# Reading a minibinder interface on an antibiotic biosynthesis monooxygenase

The surface that this binder covers combines strands, short helical stretches and the loops beside them, with both nonpolar and charged side chains on offer. It belongs to an antibiotic biosynthesis monooxygenase from Actinomycetes, here the target of an 82-residue minibinder.

Target sequence: MSTRRLIDFEVTSDEGAERVNEALVGVFEALAGQRPDGVRLAYWRVTGGRRFHALIELVDEGPNPLMDIPASRALPGLIGSCVDGGYPRPVTVELVGSYGFDV

Starting binder: MSEDEELRFIHRAVAPLRGRVEPGSERLWRRLERYARIAQRILRERERRGDPPEAIERAREVYDMVIFVMEKTAPDPGSEEQ

All structures and outcomes come from comparing computer predictions, and none is measured. Each variant puts one binder mutation into the running best, which at first is the starting design.

## Helix 3 and the loop that follows

Is Y63R, in the binder's third helix, predicted to be a favourable change for binding?

Result: Neutral, neither favourable nor harmful. Arginine rests against target G77 just as tyrosine does, and binder D64 picks up a contact with target A74. The running best keeps Y63.

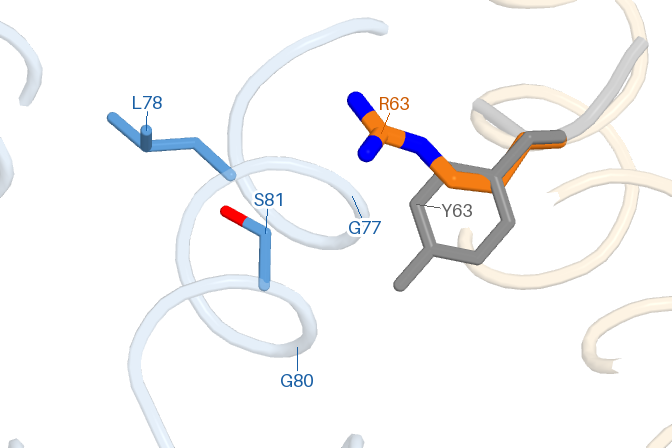
Y63R beside target G77, L78, G80 and S81, with the old side chain gray, the new one orange and target residues blue. Only one of the repeated predictions is pictured each time, with dashes for its possible hydrogen bonds; the text goes by what most predictions agree on, which may be fewer bonds.

Might the Y63S variant be expected to bind more poorly?

Result: Yes, poorer binding is expected. Tyrosine lies against target G77, whereas the serine variant cannot be placed reliably. Since arginine is tolerated, this position probably needs a side chain long enough to reach the target helix.

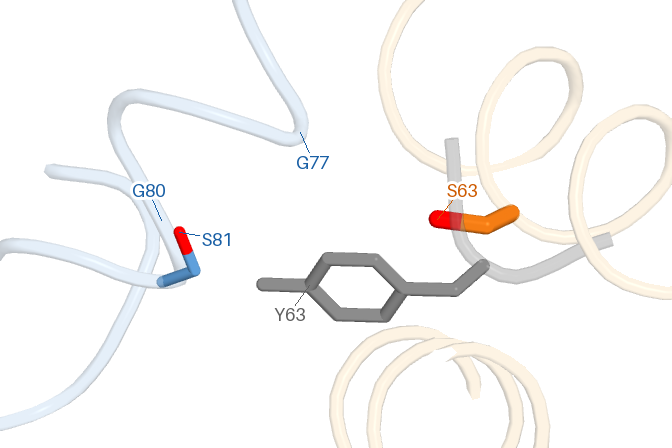
Y63S with target G77, G80 and S81.

Would A74M, in the binder loop after helix 3, be expected to bind less well than the running best?

Result: Yes, much weaker binding is predicted. Alanine sits against target P90, and with methionine no dependable arrangement of the complex emerges. There may be too little room for the longer side chain.

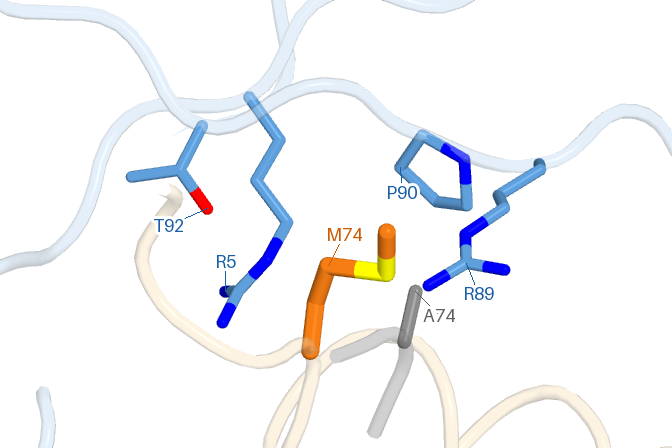
A74M with target R5, R89, P90 and T92.

## Helix 2 and the target's proline-rich loop

Would W29D, in the binder's second helix, be a predicted gain or loss for binding?

Result: A loss. Tryptophan covers target R89 and P90, while aspartate makes only a salt bridge to R89. Binder Q40 and R44 gain hydrogen bonds to the target backbone, but binder E71 and A74 lose their packing against target Y87 and P90, respectively. A charge pair seems a poor substitute for a broad ring here.

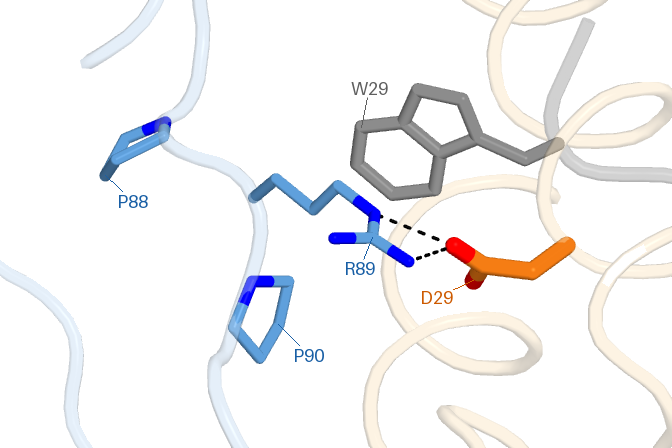
W29D with target P88, R89 and P90.

## The loop between helices 1 and 2

Does G19Y, in this binder loop, bring about stronger predicted binding?

Result: Yes, stronger binding is predicted. Glycine only grazes target G62 and P63. Tyrosine lies against target P63 and M67, hydrogen-bonds to D68 and forms a backbone-to-backbone hydrogen bond with N64. A ring tipped with a hydroxyl appears well suited to this nonpolar patch with an acidic edge. G19Y joins the running best.

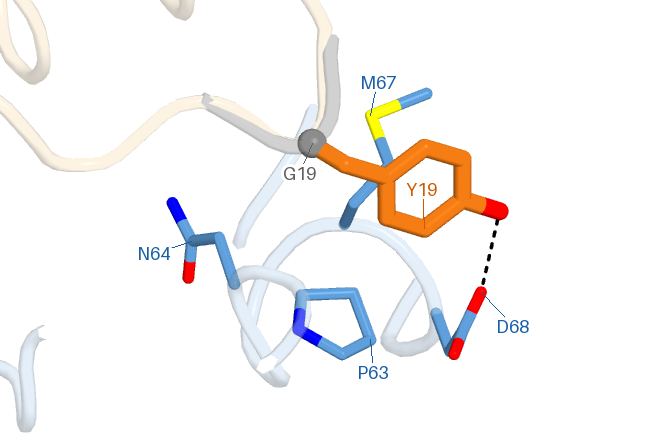
G19Y with target P63, N64, M67 and D68.

Could you say whether Y19N is a favourable change for modelled binding?

Result: No, unfavourable. Asparagine still touches target P63 and bonds to the backbone of N64, but gives up M67 and D68. This suggests that tyrosine's reach matters.

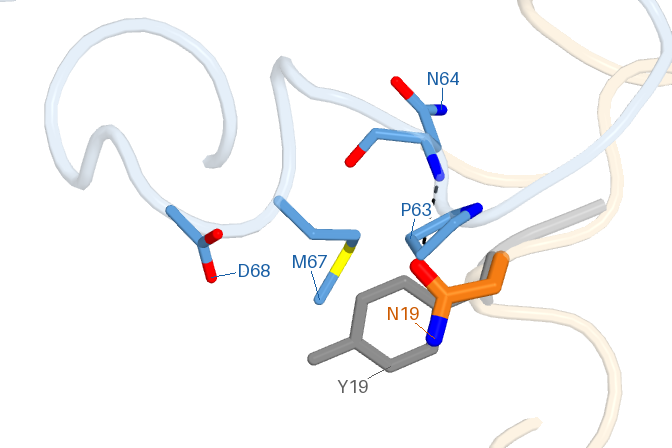
Y19N with target P63, N64, M67 and D68.

Might V21T, further along the binder loop, be expected to weaken binding?

Result: No; binding should be similar. Threonine has nearly the shape of valine and stays against target L58 and N64. A backbone hydrogen bond to target R5 gives way to bonds with the backbone of V59, E61 and G62, with no net benefit. The running best keeps V21.

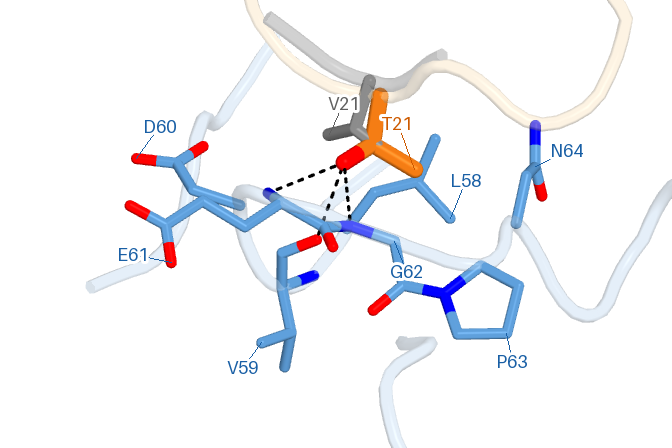
V21T with the target stretch from L58 to N64.

## Helix 3 and the loops around it

Would P75E, in the binder loop after helix 3, be expected to bind the target less well?

Result: Yes, weaker binding is predicted. Proline leans on target R89, whereas glutamate pairs its backbone with those of target P90 and T92. Neighbouring binder D76 loses its hold on T92, so proline's rigidity may help position this loop.

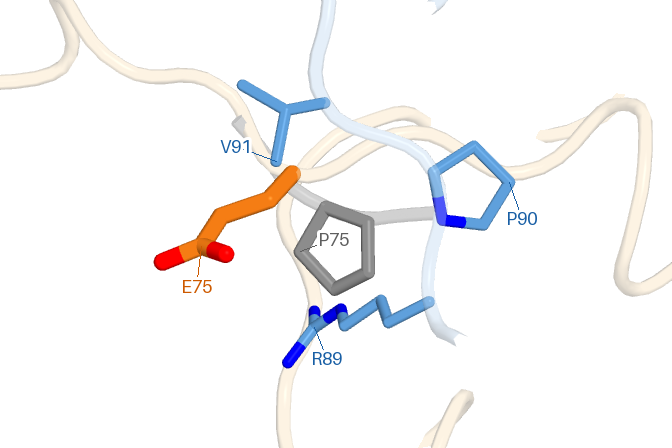
P75E with target R89, P90 and V91, the old binder overlaid on the new pose.

Would F68Q, in binder helix 3, be a gain or a loss for predicted binding?

Result: A large loss. Phenylalanine nestles among target N64, L66, M67, S72 and R73, and the glutamine variant has no reliable placement. A flexible, polar amide probably cannot fill this partly nonpolar hollow as the ring does.

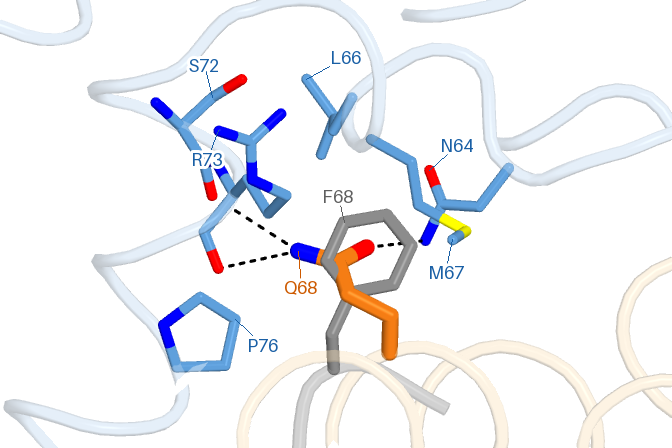
F68Q with target N64, L66, M67, S72, R73 and P76.

Does V21P, in the binder loop after helix 1, strengthen computed binding?

Result: No, computed binding weakens sharply. Valine touches target L58 and N64, and its backbone bonds to R5; proline merely brushes G62. Binder K72 gains a bond to the backbone of target V59, but binder Y19 loses its bond with target N64, and binder E71 leaves target I7 and P76. Proline's constrained backbone likely reshapes the loop.

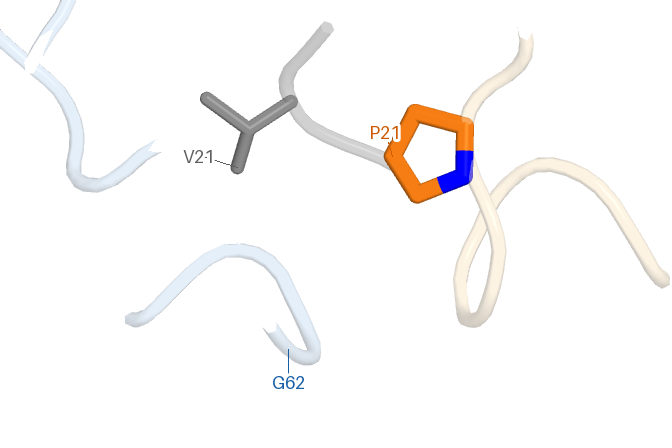
V21P with target G62, the old binder overlaid on the new pose.

Is K72F, at the end of binder helix 3, predicted to favour binding?

Result: Yes, strongly. Phenylalanine retains lysine's backbone hydrogen bond to target R5 and its contact with L58, and adds L66. Binder V21 now meets target G62, and binder F68 takes over from E71 against target P76. The two target leucines plausibly suit a nonpolar ring better than a charge that is costly to bury. K72F joins G19Y in the running best.

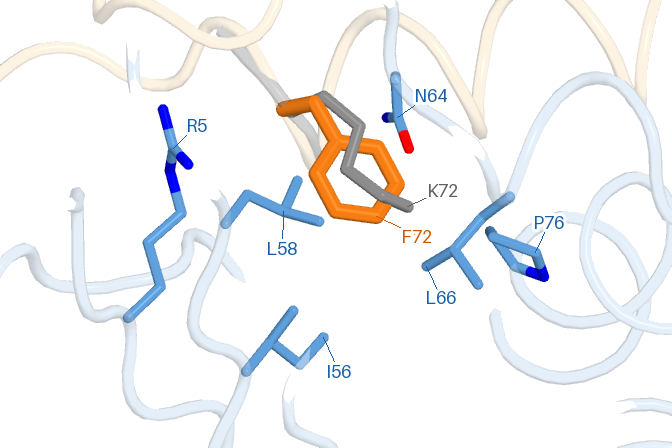
K72F with target R5, I56, L58, N64, L66 and P76.

Might R20Q, next to binder Y19, be expected to weaken binding?

Result: No; binding should be similar. Both side chains only skim target N64, which may explain the tolerance. Binder E71 gains a backbone hydrogen bond to target R5, but the mutation is not kept.

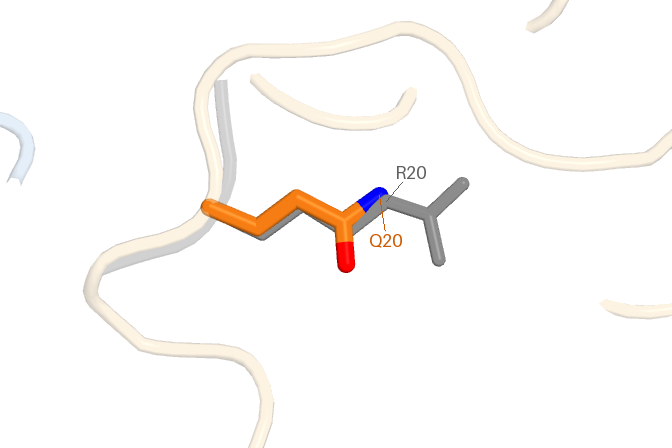
R20Q, with no target residue near enough to be drawn.

Would the F72E variant be expected to bind less well than the running best?

Result: Yes, far weaker binding is predicted. Glutamate keeps the backbone bond to target R5 but trades L58 and L66 for packing and a hydrogen bond with N64. Binder Y19 loses contacts with target P63, N64 and M67, and binder E22 approaches the like charge of target E61. New hydrogen bonds elsewhere do not compensate. As with lysine, charge seems ill suited to the leucine patch.

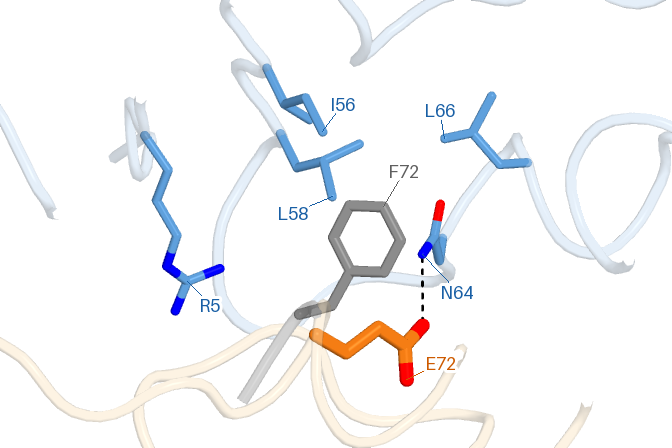
F72E with target R5, I56, L58, N64 and L66.

With binder F72 in place, would V21P be a predicted gain or loss?

Result: A large loss again. Valine's contacts with target L58, D60, G62 and N64 shrink to a faint touch on E61. Binder F72 reaches target N64, but binder Y19 loses interactions with target P63, N64 and D68. The disruption apparently spreads along the loop.

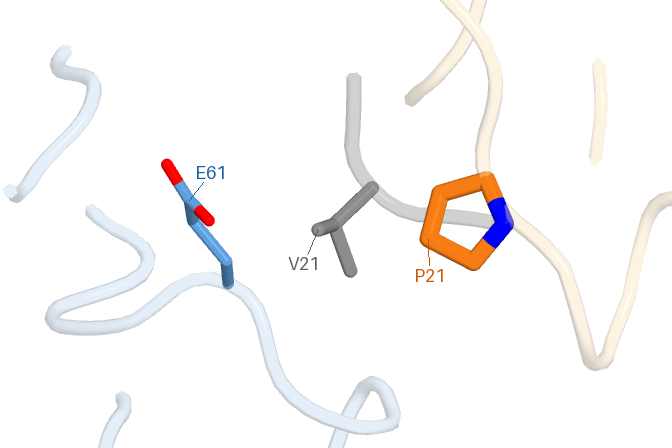
V21P with target E61, the old binder overlaid on the new pose.

Does I67T, in binder helix 3, bring about stronger modelled binding?

Result: Yes, modelled binding strengthens. Threonine preserves isoleucine's contacts with target P76, G77 and Y87 and adds a hydrogen bond to the G77 backbone. Binder Y63 also bonds to that backbone, while binder F68 and M70 gain contacts with target S72 and Y87, respectively. A smaller, polar side chain may let the helix settle against exposed backbone. I67T enters the running best.

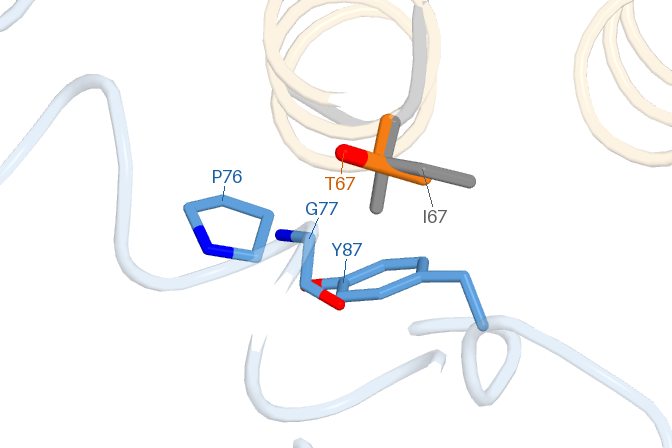
I67T with target P76, G77 and Y87.

## Along the loop and into helix 2

Could you say whether V21I is a favourable change for predicted binding?

Result: Neutral. Like valine, isoleucine touches target L58, D60 and N64, and an added backbone hydrogen bond to R5 brings no clear advantage. The site seems to accept a slightly larger branched side chain. The running best keeps V21.

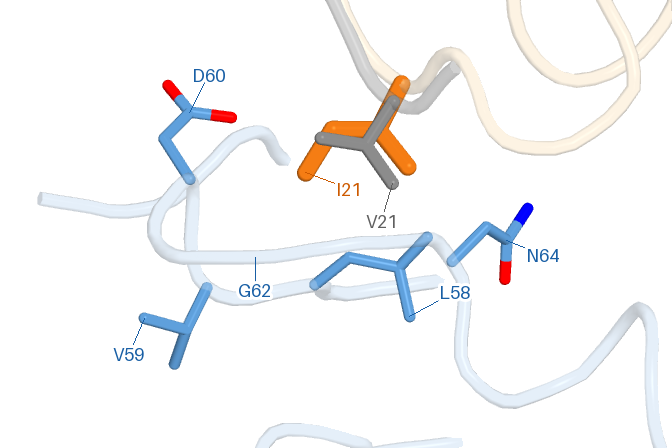
V21I with target L58, V59, D60, G62 and N64.

Might P23E, in the same binder loop, be expected to weaken binding?

Result: Yes, poorer binding is expected. Proline scarcely reaches target T3 and R5, and glutamate makes no lasting contact. Binder W29 and E71 gain contacts with target P88 and P76, but binder Y19 loses target P63 and D68. This proline may work indirectly, shaping the loop that presents the tyrosine.

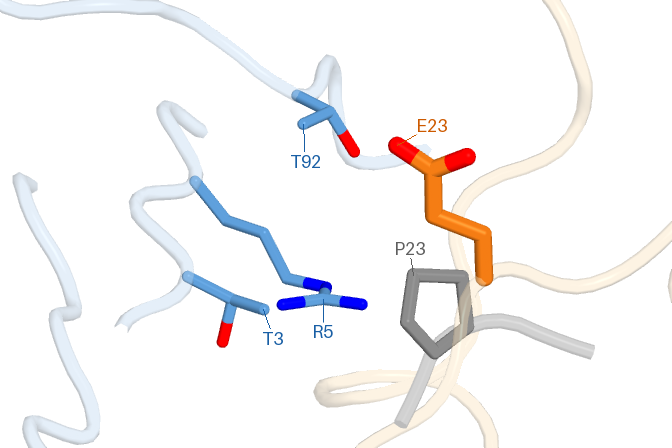
P23E with target T3, R5 and T92.

Would Q40D, in binder helix 2, be expected to bind less well than the running best?

Result: No, comparable binding is predicted. Glutamine only grazes target G80 and S81, so little seems to be lost when aspartate makes no consistent contact. The mutation is not kept.

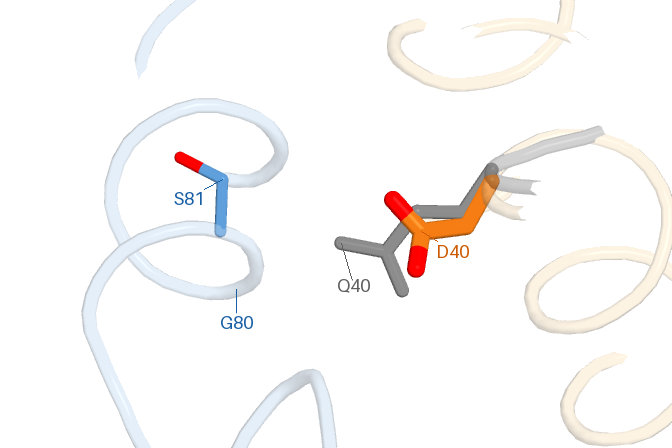
Q40D with target G80 and S81.

## Helix 3 opposite target G77

Would binder mutation T67N be a gain or a loss for predicted binding?

Result: Neither one. Asparagine stays against target P76 and G77 but lacks the Y87 contact and the hydrogen bond to G77. That bond alone is therefore unlikely to explain threonine's advantage over isoleucine; modest size and polarity fit both variants better. The running best keeps T67.

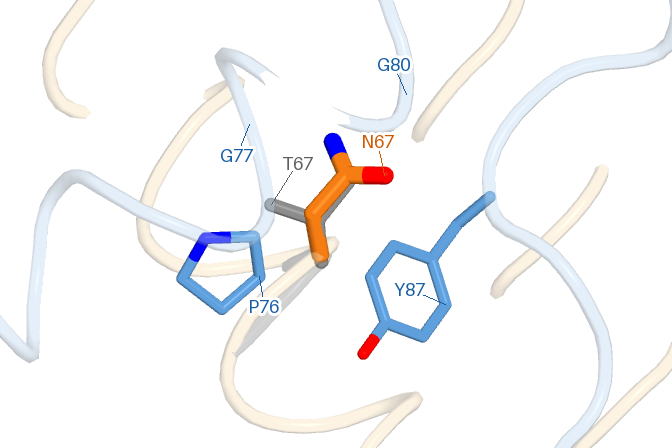
T67N with target P76, G77, G80 and Y87.

## What this target wants from a binder

The best design overall carries G19Y, I67T and K72F. It is predicted to bind far better than the starting design, and its interface is modelled with confidence.

Final binder: MSEDEELRFIHRAVAPLRYRVEPGSERLWRRLERYARIAQRILRERERRGDPPEAIERAREVYDMVTFVMEFTAPDPGSEEQ

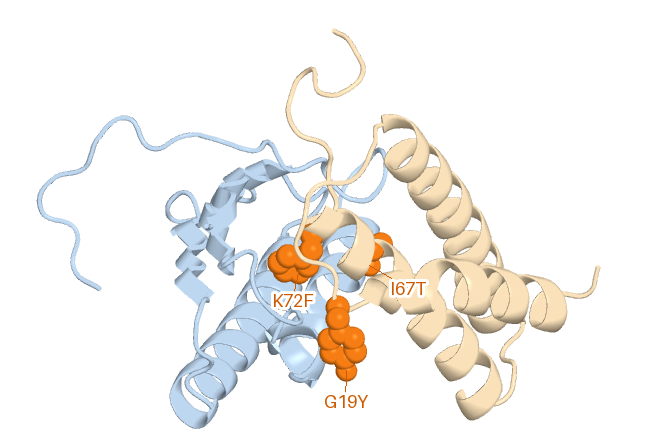
The whole final complex, with the target pale blue, the binder pale orange and side chains that differ from the start as orange spheres.

The predictions favour aromatic side chains at four binder positions. F68 fills the hollow around target L66, M67 and R73, and F72 covers target I56, L58 and L66. Y19 spans target P63, M67 and D68, while W29 lies across target R89 and P90.

Around these, the predictions favour a compact polar residue at binder position 67 and a long side chain at 63, both facing target G77. Binder position 21 suits a branched residue such as valine, threonine or isoleucine. The binder's small A74 and its prolines at 23 and 75 each fare better than the one replacement tried, while its peripheral positions 20 and 40 tolerate theirs.

The changes to avoid in the binder are polar or charged replacements for the four aromatic residues, proline at 21, a very short side chain at 63 and bulk at 74. On this surface, a new hydrogen bond or salt bridge is not predicted to make up for lost aromatic packing.